Target, a uridine kinase from a Mycoplasmatota bacterium: MERVYKAIEKLMSEKDRVIVAIDGMCGSGKTTFSKHLEEKYDATVFQMDWFYLPIEQKTPERMSEPGCNVDYDRVLSEIHEKLDQDKVSYKRYSDITLEYYPMEKELKKLVIIEGAYSMRPEFRKYYDLKIFLGIDPSHQIERLTKREGIEGVKDYIKKWIPLENEYIDHYNLKEACDVVLEAQDAALF

Starting binder, a 124-residue nanobody: QVQLQQSGGGLVQAGGSLRLSCAASGRVFSRLTMGWFRQAPGKEREFVGGITARSGETTYADSVRGRFTISRDDAKATVYLQMNSLKPEDTAVYYCATFSGYEVDSSEDYVIIWGQGTQVTVSS

The target site spans helical residues (including Lys35, Glu38, Glu39, Trp50 and Glu148), strand residues (including Val45, Tyr90, Arg92, Tyr101, Met103 and Lys105) and a loop carrying Ile96 and Thr97. The nanobody meets it mainly through CDR3, with help from CDR1. Numbering runs sequentially along each chain and follows no antibody scheme.

Nothing here is measured in a lab: every structure is predicted, and every outcome is judged from the computed interface. Each variant is built on the running best, initially the starting binder, and its mutations are carried forward only if it takes over that role.

## Variant 1

Q: In CDR3, Ser100 hydrogen-bonds to target Arg92, while Tyr110 lies against target Lys35 and Trp50 and hydrogen-bonds to Glu38. What do S100K and Y110I do together?

A: The variant ranks far lower, with no reliable binding pose. Lysine may be repelled by target Arg92, and isoleucine lacks tyrosine's ring and hydroxyl, but their effects cannot be separated.

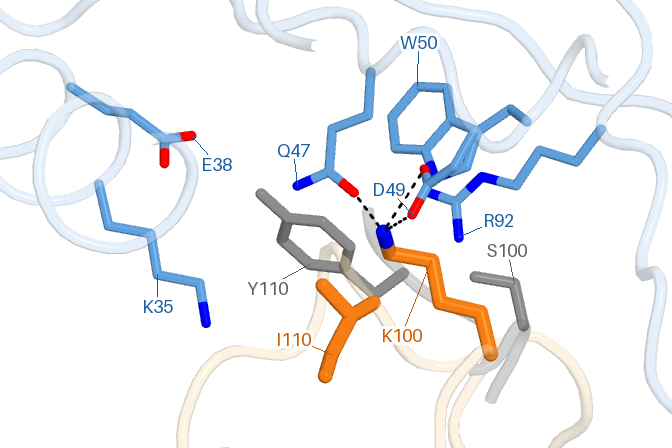
S100K and Y110I near target Lys35, Glu38, Trp50 and Arg92, with old side chains gray, new ones orange and target residues blue. Only one of the repeated predictions is pictured each time, with dashes for its possible hydrogen bonds; the description keeps to bonds found in a majority of the models.

## Variant 2

Q: CDR3's Asp105 forms a salt bridge with target Lys35. Asp109 sits near the like-charged target Glu38, touches Lys105 and makes a backbone hydrogen bond to Arg92. How does D105E with D109N fare?

A: Predicted binding is essentially unchanged. Glutamate keeps the salt bridge, and Asn109 keeps the backbone bond while hydrogen-bonding to target Glu38 and Lys105. Removing the charge repulsion apparently offers little in this pairing.

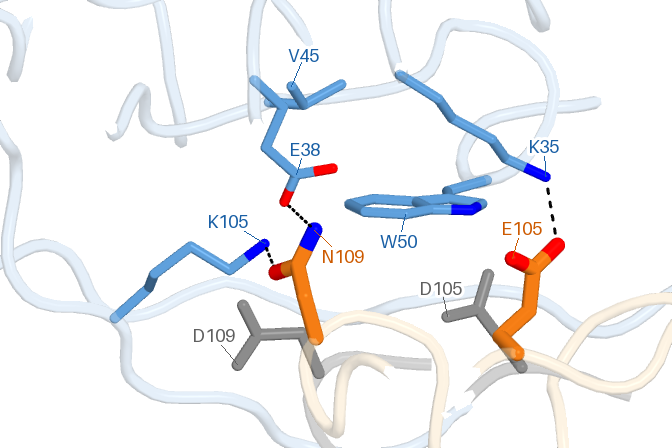
D105E and D109N near target Lys35, Glu38 and Lys105.

## Variant 3

Q: Val28 in CDR1 only grazes target Ile96 and Thr97. What is the effect of V28A?

A: It is predicted to diminish binding. Alanine keeps just a faint contact with target Ile96. So small a difference hardly explains the drop; valine may help shape CDR1.

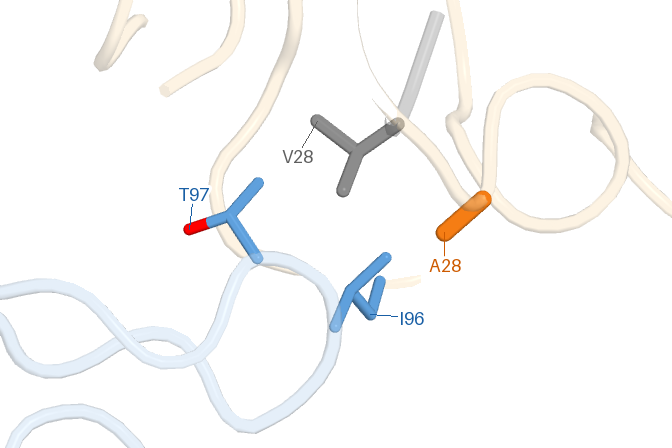
V28A beside target Ile96 and Thr97.

## Variant 4

Q: Binder Asp109 lies by target Glu38, Arg92 and Lys105, and Ile112 in CDR3 rests on target Arg92, Tyr101 and Met103. What happens with D109N and I112M?

A: The variant ranks about level with the running best. Asn109 now only brushes target Glu38, Trp50 and Lys105, Met112 settles on Ser94 and Tyr101, and binder Tyr110 gains packing against target Glu38. Flexible methionine seems able to stand in for isoleucine.

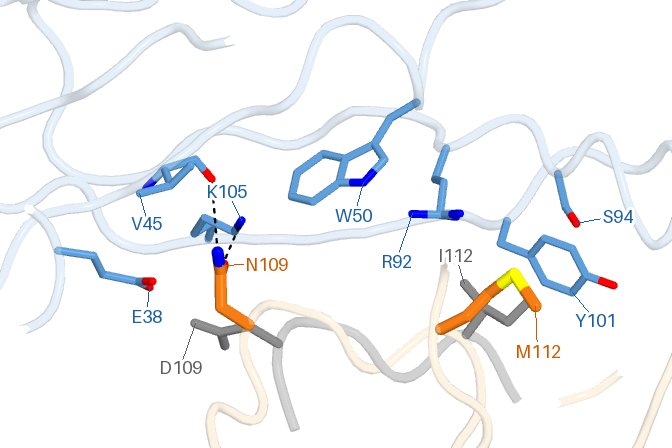
D109N and I112M near target Glu38, Trp50, Ser94, Tyr101 and Lys105.

## Variant 5

Q: Binder Tyr110 contacts target Lys35, Glu38 and Trp50. How does Y110R compare?

A: It is expected to be a weaker binder. Arginine hydrogen-bonds to target Gln47 and forms a salt bridge with Asp49, and binder Asp109 trades packing on target Lys105 for a salt bridge. These polar gains probably cannot replace the ring's packing and the hydroxyl's bond.

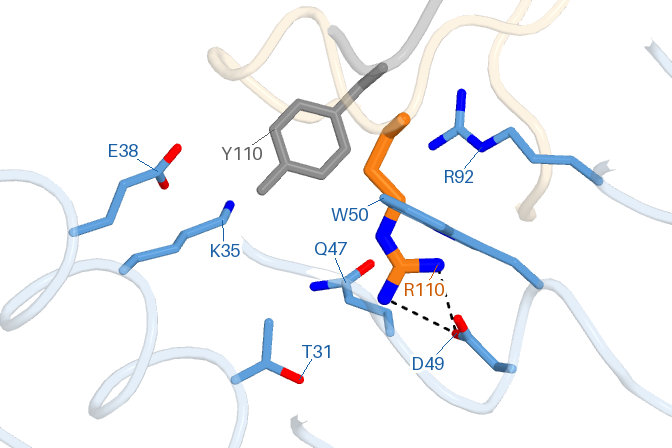
Y110R among target Lys35, Glu38, Gln47, Asp49 and Trp50.

## Variant 6

Q: Binder Ser100 offers a hydrogen bond to target Arg92. What does S100F do?

A: Predicted binding holds about steady. The ring nestles against target Asp49, Trp50, Arg92, Tyr93 and Ser94. Binder Val111 gains a backbone bond to target Arg92, while binder Ile112 loses touch with target Met103. There is apparently room for bulk, but gains and losses may cancel.

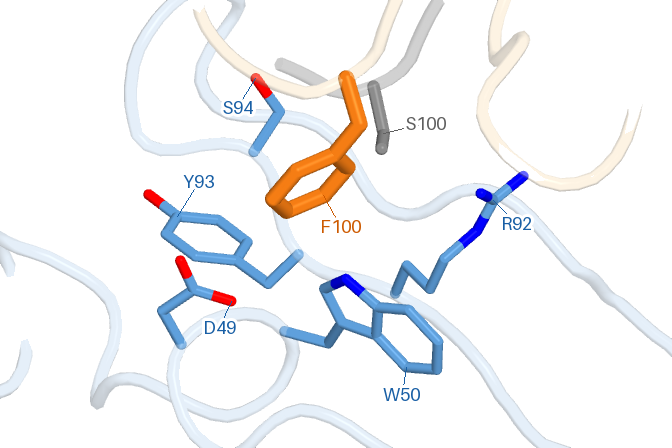
S100F with target Asp49, Trp50, Arg92, Tyr93 and Ser94.

## Variant 7

Q: In CDR3, Val111 lightly touches target Arg92 and Met103, and Ile113 leans on target Tyr101. What follows from V111A and I113K?

A: Predicted binding is greatly reduced, and no dependable pose emerges. Trimming one hydrophobic side chain and charging another may undo the packing on the target's strands, though either could be responsible.

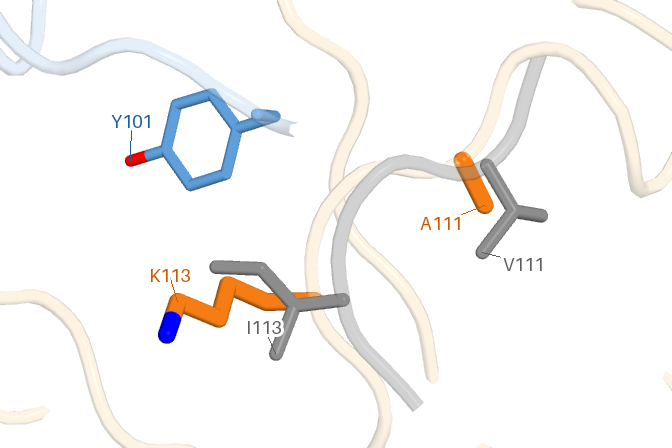
V111A and I113K near target Tyr101.

## Variant 8

Q: Binder Val28 sits at the edge of target Ile96 and Thr97. Where does V28L rank?

A: It ranks lower. Leucine packs against target Thr97, and binder Asp109 gains a salt bridge with target Lys105, so the contacts do not explain the decline. With alanine also lower, valine's compact, branched shape may suit this loop.

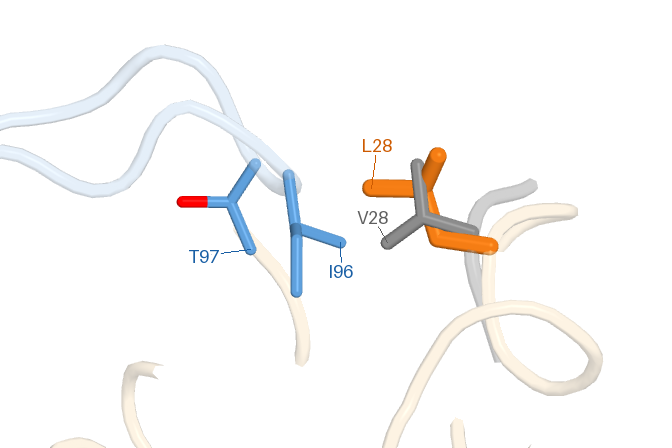
V28L beside target Ile96 and Thr97.

## Variant 9

Q: Binder Ile112 fits against target Arg92, Tyr101 and Met103. What comes of I112F?

A: The variant is expected to be a much weaker binder, and its placement becomes uncertain. Since methionine is tolerated in variant 4, the likely problem is a rigid ring too broad for the space.

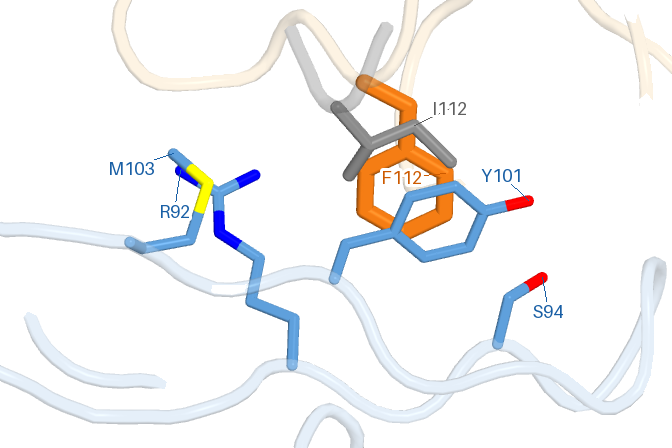
I112F by target Arg92, Ser94, Tyr101 and Met103.

## Variant 10

Q: Tyr102 in CDR3 rests against target Ile96. What is the result of Y102V?

A: Predicted binding barely moves. Valine touches target Arg147 instead, suggesting that the ring's contact with Ile96 is dispensable.

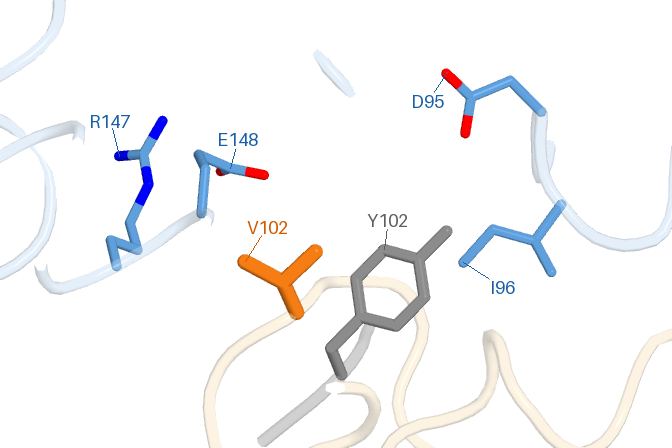
Y102V near target Ile96, Arg147 and Glu148.

## Variant 11

Q: Arg31 in CDR1 packs against target Ile96 and hydrogen-bonds to its backbone, and binder Tyr102 touches the same residue. How do R31L and Y102D fare?

A: Together they are predicted to diminish binding. Leu31 keeps the packing but loses the hydrogen bond, and Asp102 lands near the like-charged target Glu148. The lost bond, the repulsion or both could account for it.

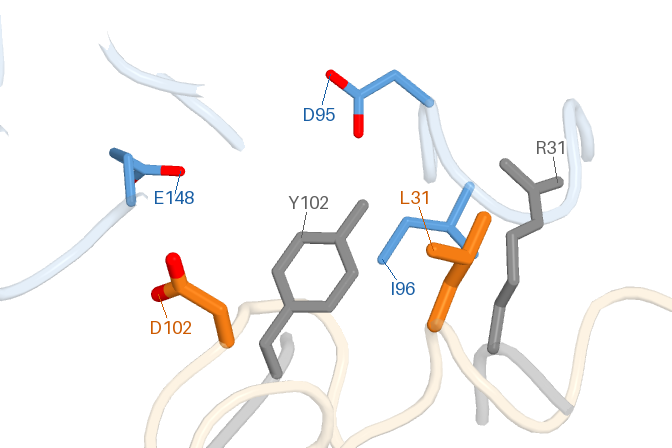
R31L and Y102D near target Asp95, Ile96 and Glu148.

## Variant 12

Q: CDR1's Val28 and Leu32 both skim target Ile96 and Thr97. What do V28E and L32Y do?

A: The pair ranks far lower and yields no trustworthy pose. A charge and a large ring may fit poorly beside hydrophobic target Ile96, or may distort CDR1; their shares are unknown.

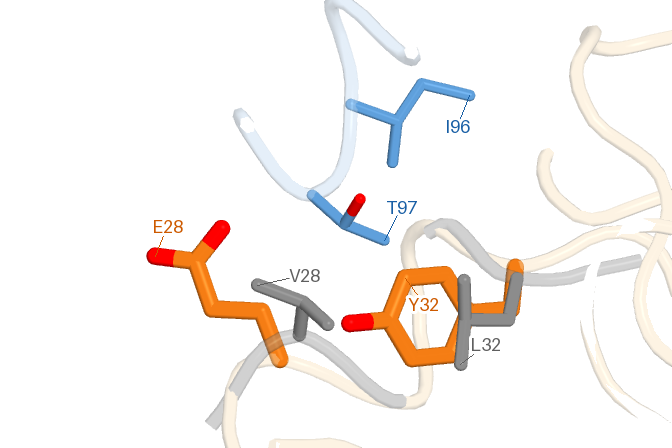
V28E and L32Y beside target Ile96 and Thr97.

## Variant 13

Q: Binder Tyr102 touches target Ile96, while Ser107, also in CDR3, has no lasting target contact. What happens with Y102R and S107K?

A: Predicted binding is improved, and this variant becomes the running best. Arg102 forms a salt bridge with target Glu148, and Lys107 lies against target Glu38. Long, positive side chains plausibly complement these acidic residues, although neither mutation can be credited alone.

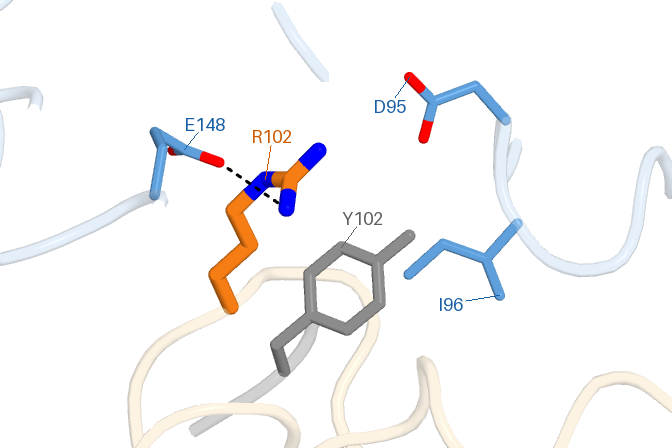
Y102R near target Asp95, Ile96 and Glu148.

## Variant 14

Q: Ser55 in CDR2 makes no consistent contact with the target. What is the effect of S55V?

A: It ranks about the same. Valine brushes the target from Lys146 to Gly149. Meanwhile binder Gln1 loses its packing on target Glu99, and binder Arg54 its hydrogen bond to the backbone of target Arg147. These peripheral contacts seem to matter little.

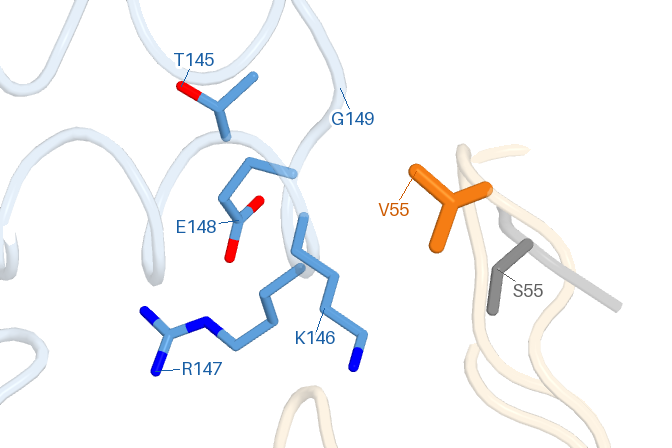
S55V alongside target Thr145 to Gly149.

## Variant 15

Q: In the running best, CDR1's Val28 and Arg31 both press on target Ile96. How does V28W with R31I compare?

A: It is expected to be a far weaker binder, with no convincing pose. Tryptophan may crowd a position that seems to prefer valine, but the loss of arginine could also contribute.

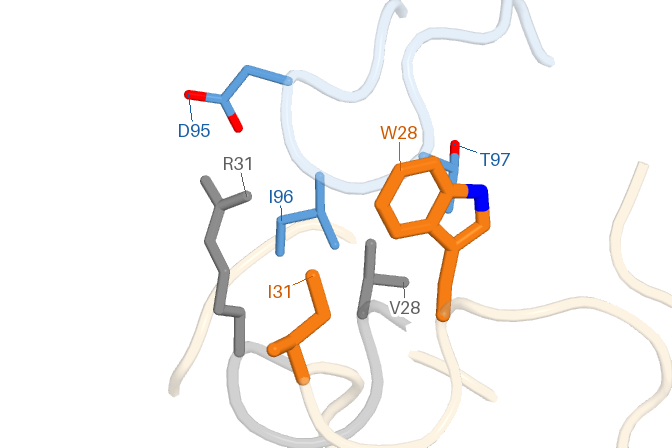
V28W and R31I by target Asp95, Ile96 and Thr97.

## Variant 16

Q: Binder Asp109 still sits near target Glu38, touches Lys105 and bonds through its backbone to Arg92. What does D109Y do?

A: It is predicted to boost binding greatly, and the variant becomes the running best. The ring packs against target Val45, Trp50 and Lys105. Tyrosine also hydrogen-bonds to target Tyr90 and the Val45 backbone, while keeping the backbone bond to Arg92. Both asparagine variants remove the charge without a gain, so filling this partly hydrophobic space and anchoring the hydroxyl is the likelier explanation.

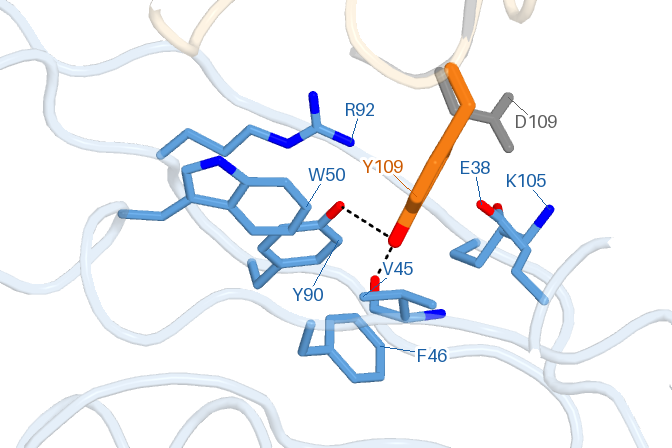
D109Y among target Glu38, Val45, Trp50, Tyr90, Arg92 and Lys105.

## Variant 17

Q: In CDR3, Glu103 grazes target Thr31, and Val111 grazes target Arg92 and Met103. Where do E103I and V111T leave the design?

A: It ranks far lower, and the predicted pose is unreliable. Such slight contacts do not explain this. One or both residues may support the CDR3 conformation.

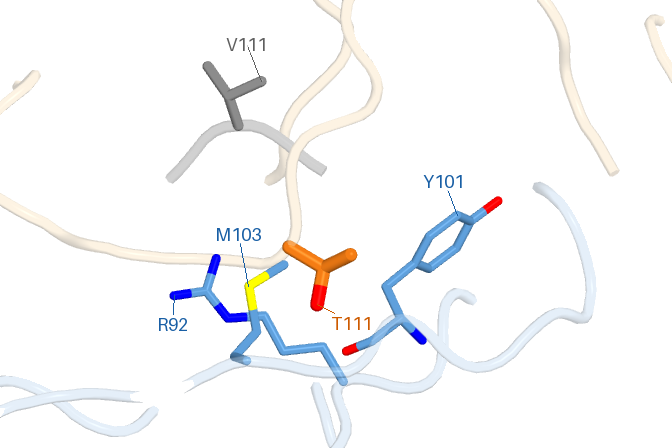
V111T, laid onto the earlier design's pose, near target Arg92, Tyr101 and Met103.

## Variant 18

Q: Arg54 in CDR2 lightly touches target Glu148. Binder Tyr110 packs against target Lys35, Glu38 and Trp50 and hydrogen-bonds to Glu38. What comes of R54E and Y110V?

A: Predicted binding is sharply reduced. Glu54 stays at the fringe of target Glu148, and Val110 makes only a backbone bond to target Arg92. Binder Ser100 gains a bond to target Arg92, while binder Tyr109 picks up packing and a hydrogen bond with target Glu38 but loses its bond to the Val45 backbone. Losing the ring at 110 is a likely cause, consistent with Y110R, though the charge reversal may contribute.

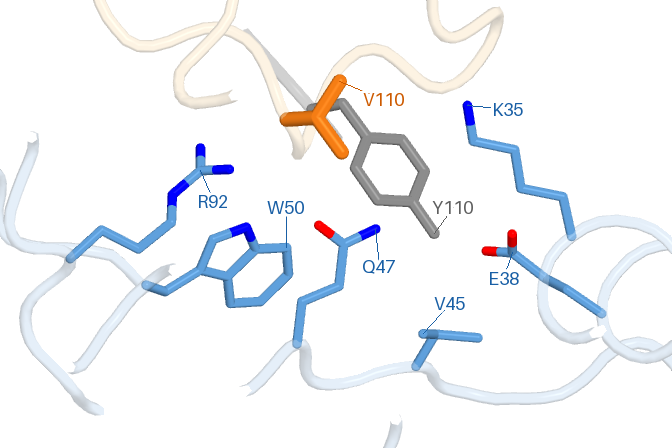
Y110V near target Lys35, Glu38, Val45, Trp50 and Arg92.

## The resulting design

The overall best is variant 16, which carries Y102R, S107K and D109Y, ranks far above the start and has a confidently predicted interface: QVQLQQSGGGLVQAGGSLRLSCAASGRVFSRLTMGWFRQAPGKEREFVGGITARSGETTYADSVRGRFTISRDDAKATVYLQMNSLKPEDTAVYYCATFSGREVDSKEYYVIIWGQGTQVTVSS

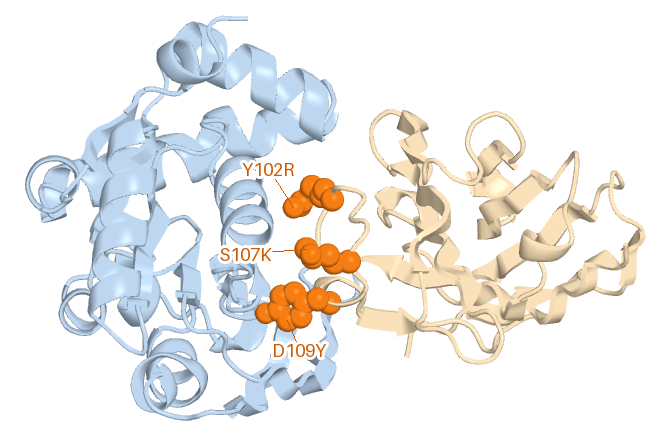
The final complex, with the target pale blue, the binder pale orange and the side chains that differ from the start as orange spheres.

## What this target wants

The predictions favor neighboring tyrosines at binder positions 109 and 110. Both pack on target Trp50, with Tyr109 hydrogen-bonding to target Tyr90 and the Val45 backbone, and Tyr110 to target Glu38.

Around that core, they favor complementary charges. Binder Arg102 pairs with target Glu148, and binder Lys107 forms a salt bridge with target Glu39 in the final model, though these two are supported only as a pair. An acidic residue at binder position 105 meets target Lys35.

Aliphatic side chains suit the remaining surface: binder Ile112 and Ile113 on the target's Tyr101 strand, and binder Val28 and Leu32, alongside Arg31, on target Ile96. Binder positions 55 and 100 tolerate valine and phenylalanine respectively, without predicted benefit.

The predictions argue against replacing binder Tyr110, resizing Val28 or putting phenylalanine at 112. Less certainly, because the evidence comes from paired mutations, they discourage acidic residues facing target Glu148, lysine at binder positions 100 or 113, and changes to binder Arg31, Leu32, Glu103 or Val111.